# Editing a minibinder against a Protofrankia mRNA interferase

The surface this binder covers is a patchwork of helices, strands and loops on an mRNA interferase from Protofrankia. Leucines, valines and a tyrosine offer nonpolar footing, while serines, a threonine and several arginines offer polar partners. The binder is a helical protein of 93 residues.

Target sequence: MTPGEVLLVDLDPVAGNEQGGLRPVVVISNTGYDQLVAGRLLVVCPITSRDRALAHHVPVTRAPTHRLNRPSWVMCEQPRTISSRRVSRRLGTLAPTDIDQVAVVVRRLLHHE

Starting binder: GRRDRDDDDAEDLAAFAAAIEDADEDELVIAFARFAAKVIEESGFNDYLMLWFAGLLFYDTYRLTGDPEYLEAAKKFFDESHAAYRRERLRRQ

Co-folded model of the target and the binder:
């Protein structure tokens, strides 16, 4: 799995107030991490269809490379480690500019908080 | 031909992966936290993203086990990640 891949994943059961059920996410873990964990774990950010007008929610541009057919936002403040067994489907890949923007926002959050 | 030391390392990783084949998500996180410490020490990982991912793995392991050694490891890797990130930004200016 490479950064920018969009997956439909099963987030049940989920501790706390996190969303459950089949939900879209974007992969933020890189190839080095994938090799380290032998492809068994991923780090992902959830995708929401609700516009909350937050600076750290990156809007998803419609593109032929992915199947997010609703207005969507990447919640960059909620990175989560999941088993690759939770992956139900691959939905494609974000547009290159959106991959870059997600990477920028995630990195800023990791190094400012 | 004959396998070299790199082939032996690959076989060790395959044996580890087979041993955890049926592990659930929590067991995988804990197992890979322990494995990652060894690999990072031997490989000298100094990329800020890899250090951050290692920190997250240790932090998640702390949450699952309550073992304060994992929290201290997580803090160390997050601090090293932040330092490495600042160095990379300065070089690329």
């Amino acid at each position: 799995m490479t950064p920018g891949e969009v997956l439909l994943v099963d987030l049940d059961p989920v501790a706390g107030n996190e969303q459950g059920g089949l939900r879209p996410v974007v992969v933020i873990s890189n190839t080095g991490y994938d090799q380290l964990v032998a492809g068994r774990l991923l780090v992902v950010c959830p995708i929401t269809s609700r516009d909350r007008a937050l600076a750290h929610h990156v809007p998803v541009t419609r593109a032929p490379t992915h199947r997010l057919n609703r207005p969507s936002w990447v919640m960059c403040e909620q990175p989560r480690t999941i088993s690759s067994r939770r992956v139900s489907r691959r939905l494609g890949t974000l547009a290159p500019t959106d991959i870059d923007q997600v990477a920028v926002v995630v990195r800023r959050l990791l190094h400012h908080e | 031909g004959r396998r070299d030391r790199d082939d032996d390392d690959a076989e060790d990783l395959a044996a580890f992966a087979a041993a955890i084949e049926d592990a659930d998500e929590d067991e995988l996180v804990i197992a890979f936290a322990r494995f990652a410490a060894k690999v990072i020490e031997e490989s000298g990982f100094n990329d800020y993203l890899m250090l951050w991912f290692a920190g997250l793995l240790f932090y998640d392991t702390y949450r699952l086990t309550g073992d304060p050694e994992y929290l201290e490891a997580a803090k160390k890797f997050f601090d090293e990640s932040h330092a490495a990130y600042r160095r990379e930004r300065l070089r690329r200016q």

Every structure and outcome here is computed, with the effect of each edit inferred from a predicted interface and never measured. Each trial modifies the incumbent, the best design so far, and is compared with it.

## Glu25→Tyr

Can an aromatic ring replace an acid in the binder's second helix? Glu25 rests against target Ile82 and Ser83, hydrogen-bonds to the Ser83 backbone and forms a salt bridge with Arg86.

The edit is predicted to be severely damaging. The binder shifts, Tyr25 lies against target Thr81, and backbone hydrogen bonds to target Arg40 disappear. Tyrosine cannot supply the negative charge that suits Arg86, which probably helps dislodge this end of the interface.

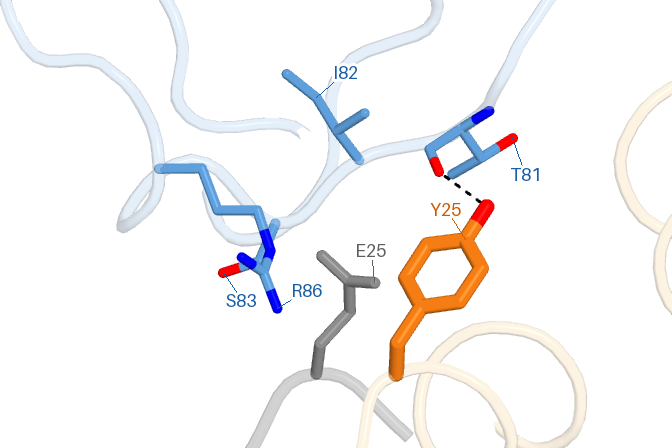
Glu25→Tyr beside target Thr81, Ile82, Ser83 and Arg86, with the old side chain gray, the new one orange and target residues blue. Here and below, any dashes link polar atoms that lie close in one sampled model; the discussion ignores those that don't recur across predictions.

## Ile20→Leu, Leu28→Phe and Asp60→Pro

What happens when three helices each receive an edit? Ile20 makes a backbone hydrogen bond to target Arg40, Leu28 leans on target Arg40 and Leu41, and Asp60 hydrogen-bonds to target Thr81.

This variant ranks far lower, and the model cannot place it reliably. Proline is a plausible culprit, since it disrupts helices and cannot replace the aspartate's hydrogen bond, but the three effects cannot be separated.

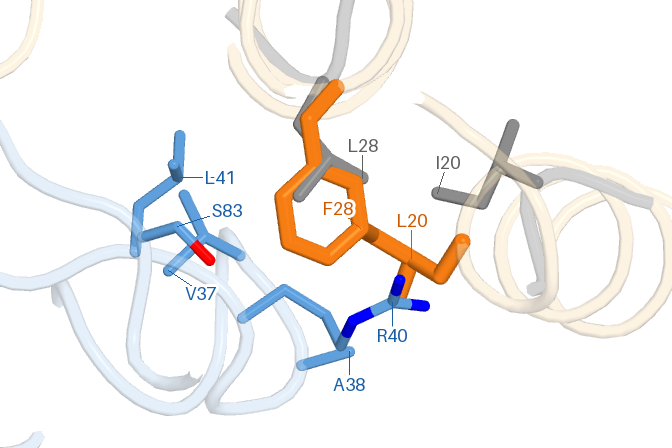
Leu28→Phe and Ile20→Leu, laid onto the earlier pose, near target Val37, Ala38, Arg40, Leu41 and Ser83.

## Leu28→Val, Tyr48→Phe and Phe53→Val

Can three interface side chains be trimmed? Leu28 meets target Arg40 and Leu41. In the third helix, Tyr48 touches target His111 and hydrogen-bonds to Arg107, while Phe53 covers target Ser29, Tyr33 and Val43.

By the model, the result is much less likely to bind. No dependable pose emerges. The valines may leave nonpolar surface uncovered, and Phe48 lacks the hydroxyl for a hydrogen bond.

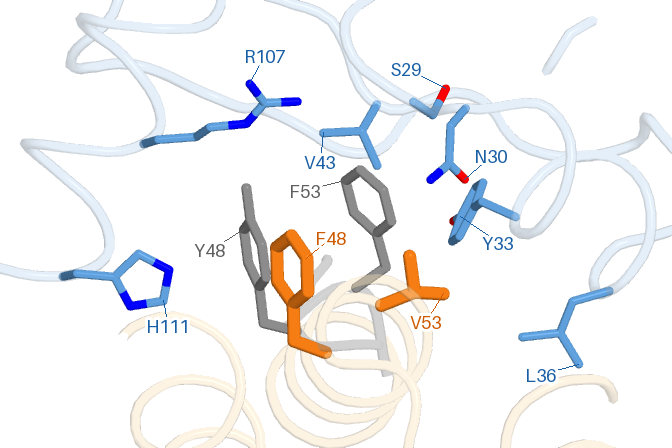
Phe53→Val and Tyr48→Phe, laid onto the earlier pose, with target Ser29, Tyr33, Val43, Arg107 and His111.

## Glu25→Asp, Tyr48→Phe and Leu56→Asn

How do two conservative edits fare alongside a polar one? Glu25 engages target Ile82, Ser83 and Arg86, Tyr48 meets target Arg107 and His111, and Leu56 sits on target Val43.

The combination is predicted to be strongly deleterious. Asp25 keeps the salt bridge but loses Ile82 and the Ser83 backbone. Phe48 keeps its packing without the hydrogen bond, and Asn56 trades Val43 for a hydrogen bond to target Thr81. These modest losses may add up.

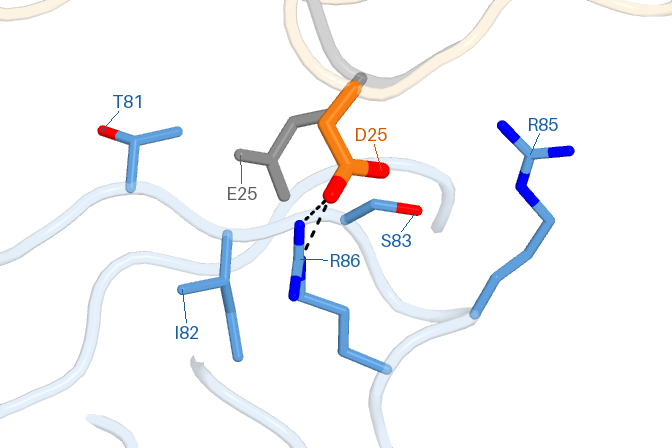
Glu25→Asp among target Thr81, Ile82, Ser83, Arg85 and Arg86.

## Arg3→Leu, Leu28→Tyr and Leu57→Ala

What comes of enlarging one leucine, shrinking another and removing a charge? Arg3, in a loop, has no consistent target contact. Leu28 lies on target Arg40 and Leu41, and Leu57 only grazes target Tyr33 and Leu41.

The trio is predicted to be advantageous, and all three edits enter the incumbent. Tyr28 spans target Arg40, Ser83 and Arg85, Ala57 settles against target Thr81, and Leu3 stays uninvolved. Binder Leu13 now reaches target Val37 and Ala38, while the backbone of binder Glu21 switches from target Arg40 to Arg85.

Aromatic rings pack well against arginines, and alanine may let the third helix sit closer. Either could contribute, as no edit is isolated here.

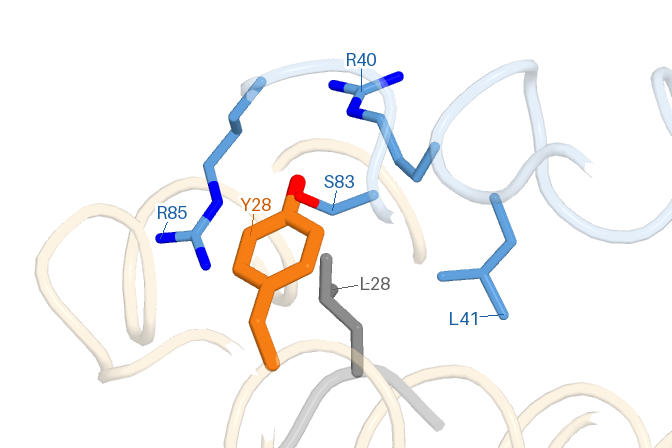
Leu28→Tyr with target Arg40, Leu41, Ser83 and Arg85.

## Leu13→Val, Leu49→Ala and Asp60→Arg

Can the binder take two smaller side chains and a charge reversal? Leu13, in the first helix, touches target Val37 and Ala38, and Leu49 brushes target Asn30 and Leu110. Asp60 lies against target Arg80 and hydrogen-bonds to both backbone and side chain of Thr81.

The design ranks well below the incumbent, with its placement uncertain. Arg60 would put positive charge beside target Arg80 and remove a hydrogen-bond acceptor, though the shortened leucines may also matter.

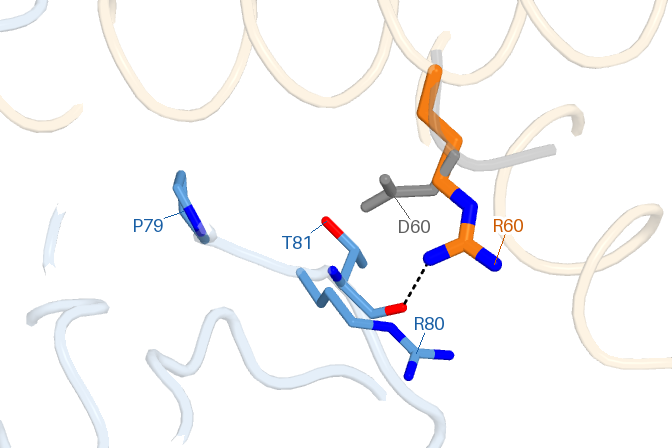
Asp60→Arg near target Pro79, Arg80 and Thr81.

## Tyr28→Ile, Leu49→Val and Leu56→Ala

Will smaller aliphatic residues serve at these positions? Tyr28 contacts target Arg40, Ser83 and Arg85, Leu49 skims target Asn30 and Leu110, and Leu56 covers target Val43 and Pro79.

The predicted damage is large, and the model settles on no convincing complex. Losing both the ring and most of Leu56 probably leaves too little to pack against the target.

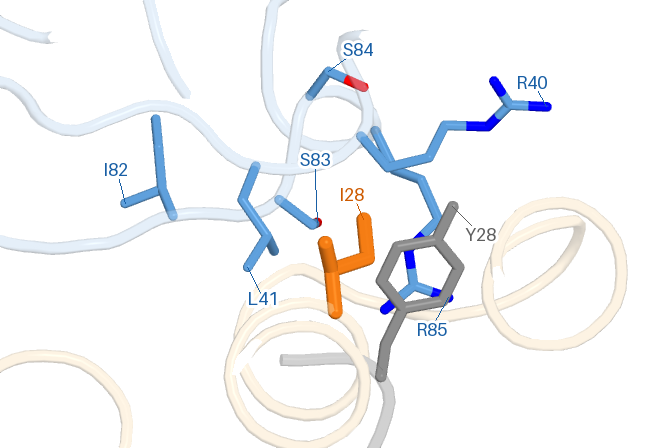
Binder Tyr28→Ile, laid onto the earlier pose, beside target Arg40, Leu41, Ser83 and Arg85.

## Ala54→His

Is there room for a ring at this third-helix position? Ala54 makes only glancing contact with target Tyr33.

This single edit ranks far lower. His54 still scarcely meets Tyr33, while elsewhere binder Leu13 loses target Val37 and binder Glu25 loses its packing and backbone hydrogen bond with target Ser83. The local contacts do not explain the drop, although extra bulk might disturb how the binder's helices sit.

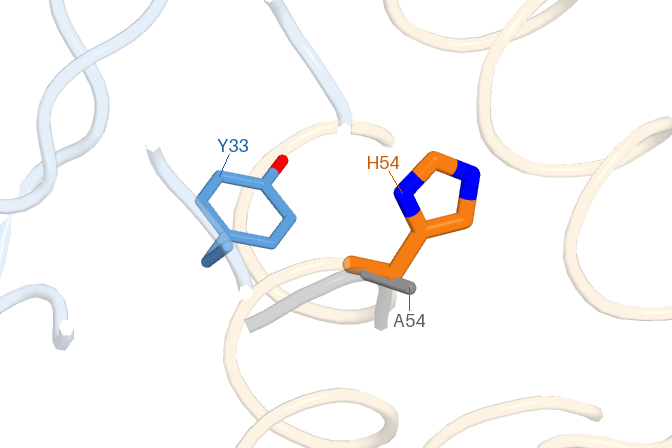
Ala54→His next to target Tyr33.

## Leu13→His, Asp22→Tyr and Phe53→Ala

What if rings are added at two positions and removed at a third? Leu13 rests on target Val37 and Ala38, loop residue Asp22 just reaches target Arg85, and Phe53 fits against target Ser29, Asn30, Tyr33 and Val43.

Binding becomes much less likely by the model, which finds no trustworthy pose. The hollow left by Phe53 is the leading suspect, though its share is unknown.

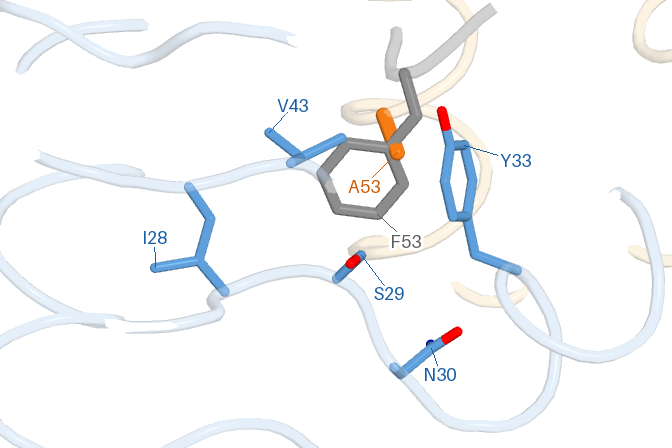
Phe53→Ala amid target Ile28, Ser29, Asn30, Tyr33 and Val43.

## Leu56→Val

Does one carbon matter in the third helix? Leu56 contacts target Val43 and Pro79.

Removing it is predicted to be highly deleterious. Val56 keeps Pro79 but misses Val43, and binder Glu25 loses its salt bridge to target Arg86 and its backbone hydrogen bond with Ser83. Leucine's reach seems important, consistent with the earlier variants carrying asparagine or alanine here. Valine is also less comfortable in a helix.

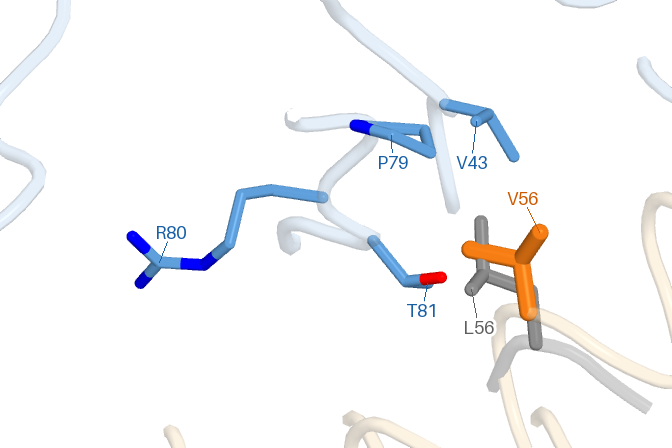
Leu56→Val with target Val43, Pro79, Arg80 and Thr81.

## Leu13→Ile, Phe32→Tyr and Asp60→Glu

Are close chemical relatives interchangeable? Leu13 touches target Val37 and Ala38, Phe32 in the second helix covers target Arg40 and Leu41, and Asp60 hydrogen-bonds to target Thr81.

Together the edits rank much lower. Ile13 retains only Ala38, while Tyr32 adds Val37. Glu60 forms a salt bridge with target Arg80 but gives up Thr81, as does binder Ala57. The shorter acid may be better placed to hold that strand, but the other edits could share the cost.

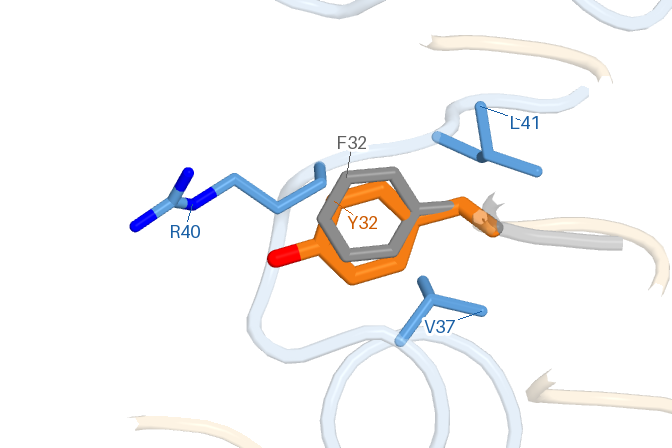
Phe32→Tyr against target Val37, Arg40 and Leu41.

## Glu21→Pro, Glu25→Asp and Tyr48→Gln

How does the interface respond to edits at both ends? The backbone of loop residue Glu21 hydrogen-bonds to target Arg85. Glu25 bonds to target Ser83 and pairs with Arg85 and Arg86, and Tyr48 lies on target His111.

A heavily damaging effect is predicted, and the pose is unresolved. Proline restricts the loop, aspartate shortens the acid's reach and glutamine removes a flat packing surface. Any of these could be responsible.

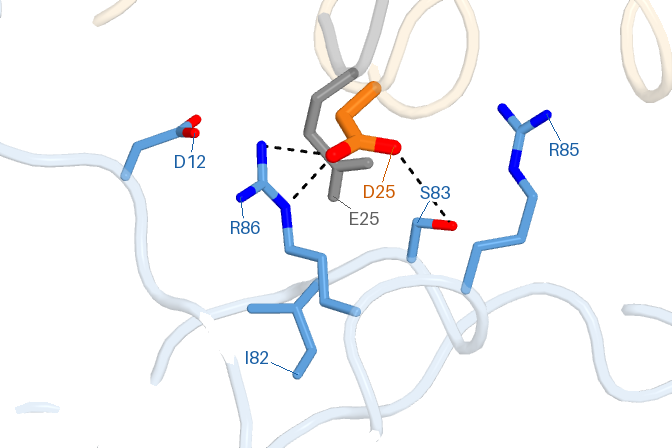
Glu25→Asp near target Asp12, Ile82, Ser83, Arg85 and Arg86.

## Met50→Phe

Would a ring suit the early part of the third helix? Met50 nestles against target Gly32, Tyr33 and Leu36.

The variant falls far down the ranking and has no reliable placement. Glycine lets a partner come very close to the target's helix, and a broad, rigid ring may not fit where flexible methionine does.

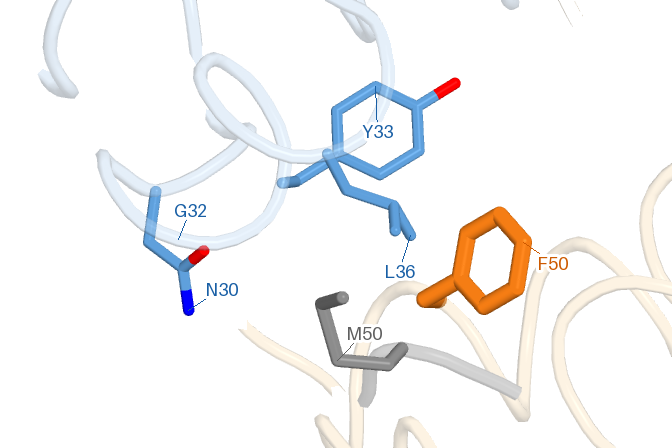
Met50→Phe beside target Asn30, Gly32, Tyr33 and Leu36.

## Leu13→Ile, Trp52→Tyr and Phe53→Asn

Can neighboring aromatics become smaller and more polar while a leucine changes shape? Leu13 meets target Val37 and Ala38. Trp52 touches target Ile28, Pro79 and Leu110, and Phe53 covers target Ser29, Asn30, Tyr33 and Val43.

The model rates this design far less likely to bind and cannot position it with confidence. Lost nonpolar packing is a reasonable explanation. Every variant lacking Phe53 has fared poorly, though always with other edits present.

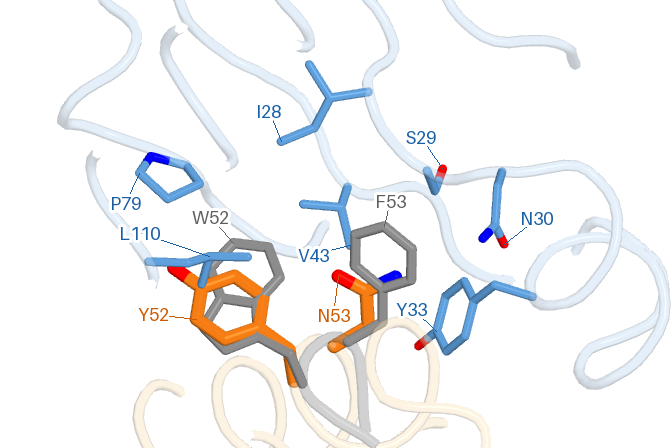
Phe53→Asn and Trp52→Tyr, laid onto the earlier pose, with target Ile28, Tyr33, Val43, Pro79 and Leu110.

## Val39→Trp

Could a larger residue make more of a small contact? Val39, in the second helix, touches target Leu36.

Tryptophan is predicted to be very damaging, leaving no credible pose. Its double ring probably crowds the target or the binder's own helices.

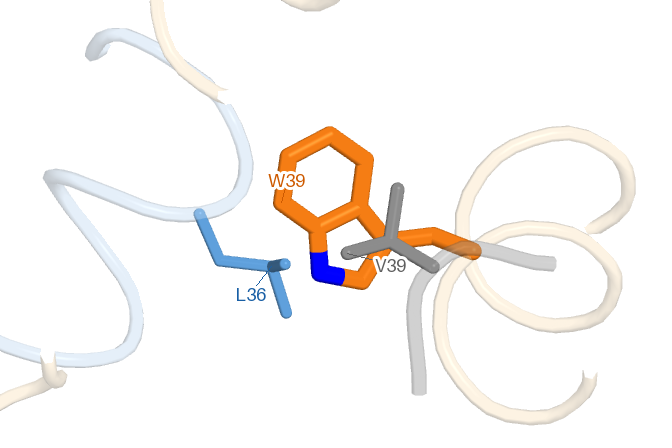
Val39→Trp, laid onto the earlier pose, beside target Leu36.

## Met50→Val

How does a short, branched side chain fare at position 50? Met50 contacts target Gly32, Tyr33 and Leu36.

The edit is predicted to be beneficial and joins the incumbent. Val50 keeps Gly32 and Tyr33 but lets go of Leu36, and binder Trp52 loses target Ile28. These losses do not explain the gain. Together with the phenylalanine result, the outcome suggests a tight spot that prefers a compact side chain.

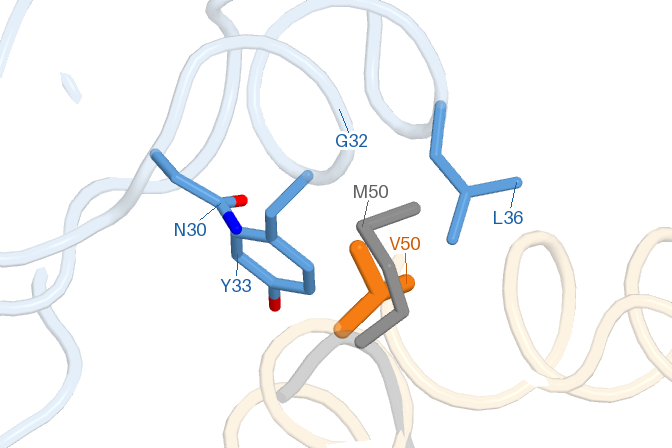
Met50→Val with target Asn30, Gly32, Tyr33 and Leu36.

## The resulting design

The best design carries Arg3→Leu, Leu28→Tyr, Met50→Val and Leu57→Ala. It ranks higher than the starting binder, and its interface is predicted with confidence.

Final binder: GRLDRDDDDAEDLAAFAAAIEDADEDEYVIAFARFAAKVIEESGFNDYLVLWFAGLAFYDTYRLTGDPEYLEAAKKFFDESHAAYRRERLRRQ

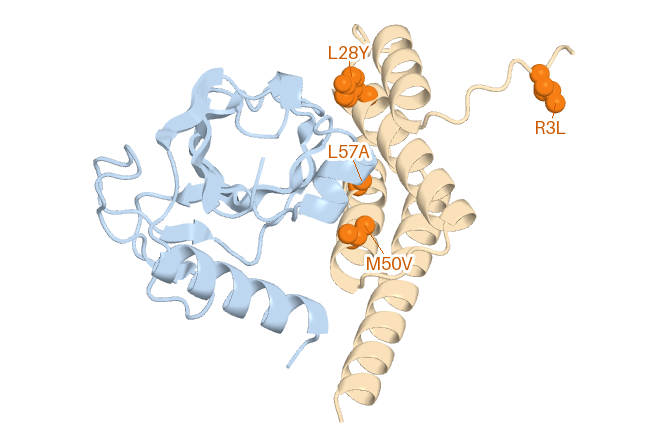
The whole final complex, with the target pale blue, the binder pale orange and side chains that differ from the start as orange spheres.

## What this target wants

The predictions favor a nonpolar center on the binder's third helix. Phe53 covers target Tyr33 and Val43, Trp52 meets target Pro79 and Leu110, and Leu56 reaches target Val43. Single edits support leucine over valine at 56 and a compact valine at 50, opposite target Gly32. On the second helix, Phe32 covers target Leu41 and Val39 meets target Leu36.

Around that center, the model favors well-placed polar groups: glutamate at 25 for target Ser83, Arg85 and Arg86, aspartate at 60 for target Thr81, and tyrosine at 48 for target Arg107 and His111. Tyr28 between the target's arginines and a small Ala57 against target Thr81 also belong to the preferred design. Apart from position 25, this evidence comes from combined edits.

The predictions argue against bulky rings at binder positions 39, 50 and 54, against trading Glu25 for an uncharged ring, and against shrinking Leu56. Less directly, they discourage shrinking Phe53 or putting proline or positive charge at 60.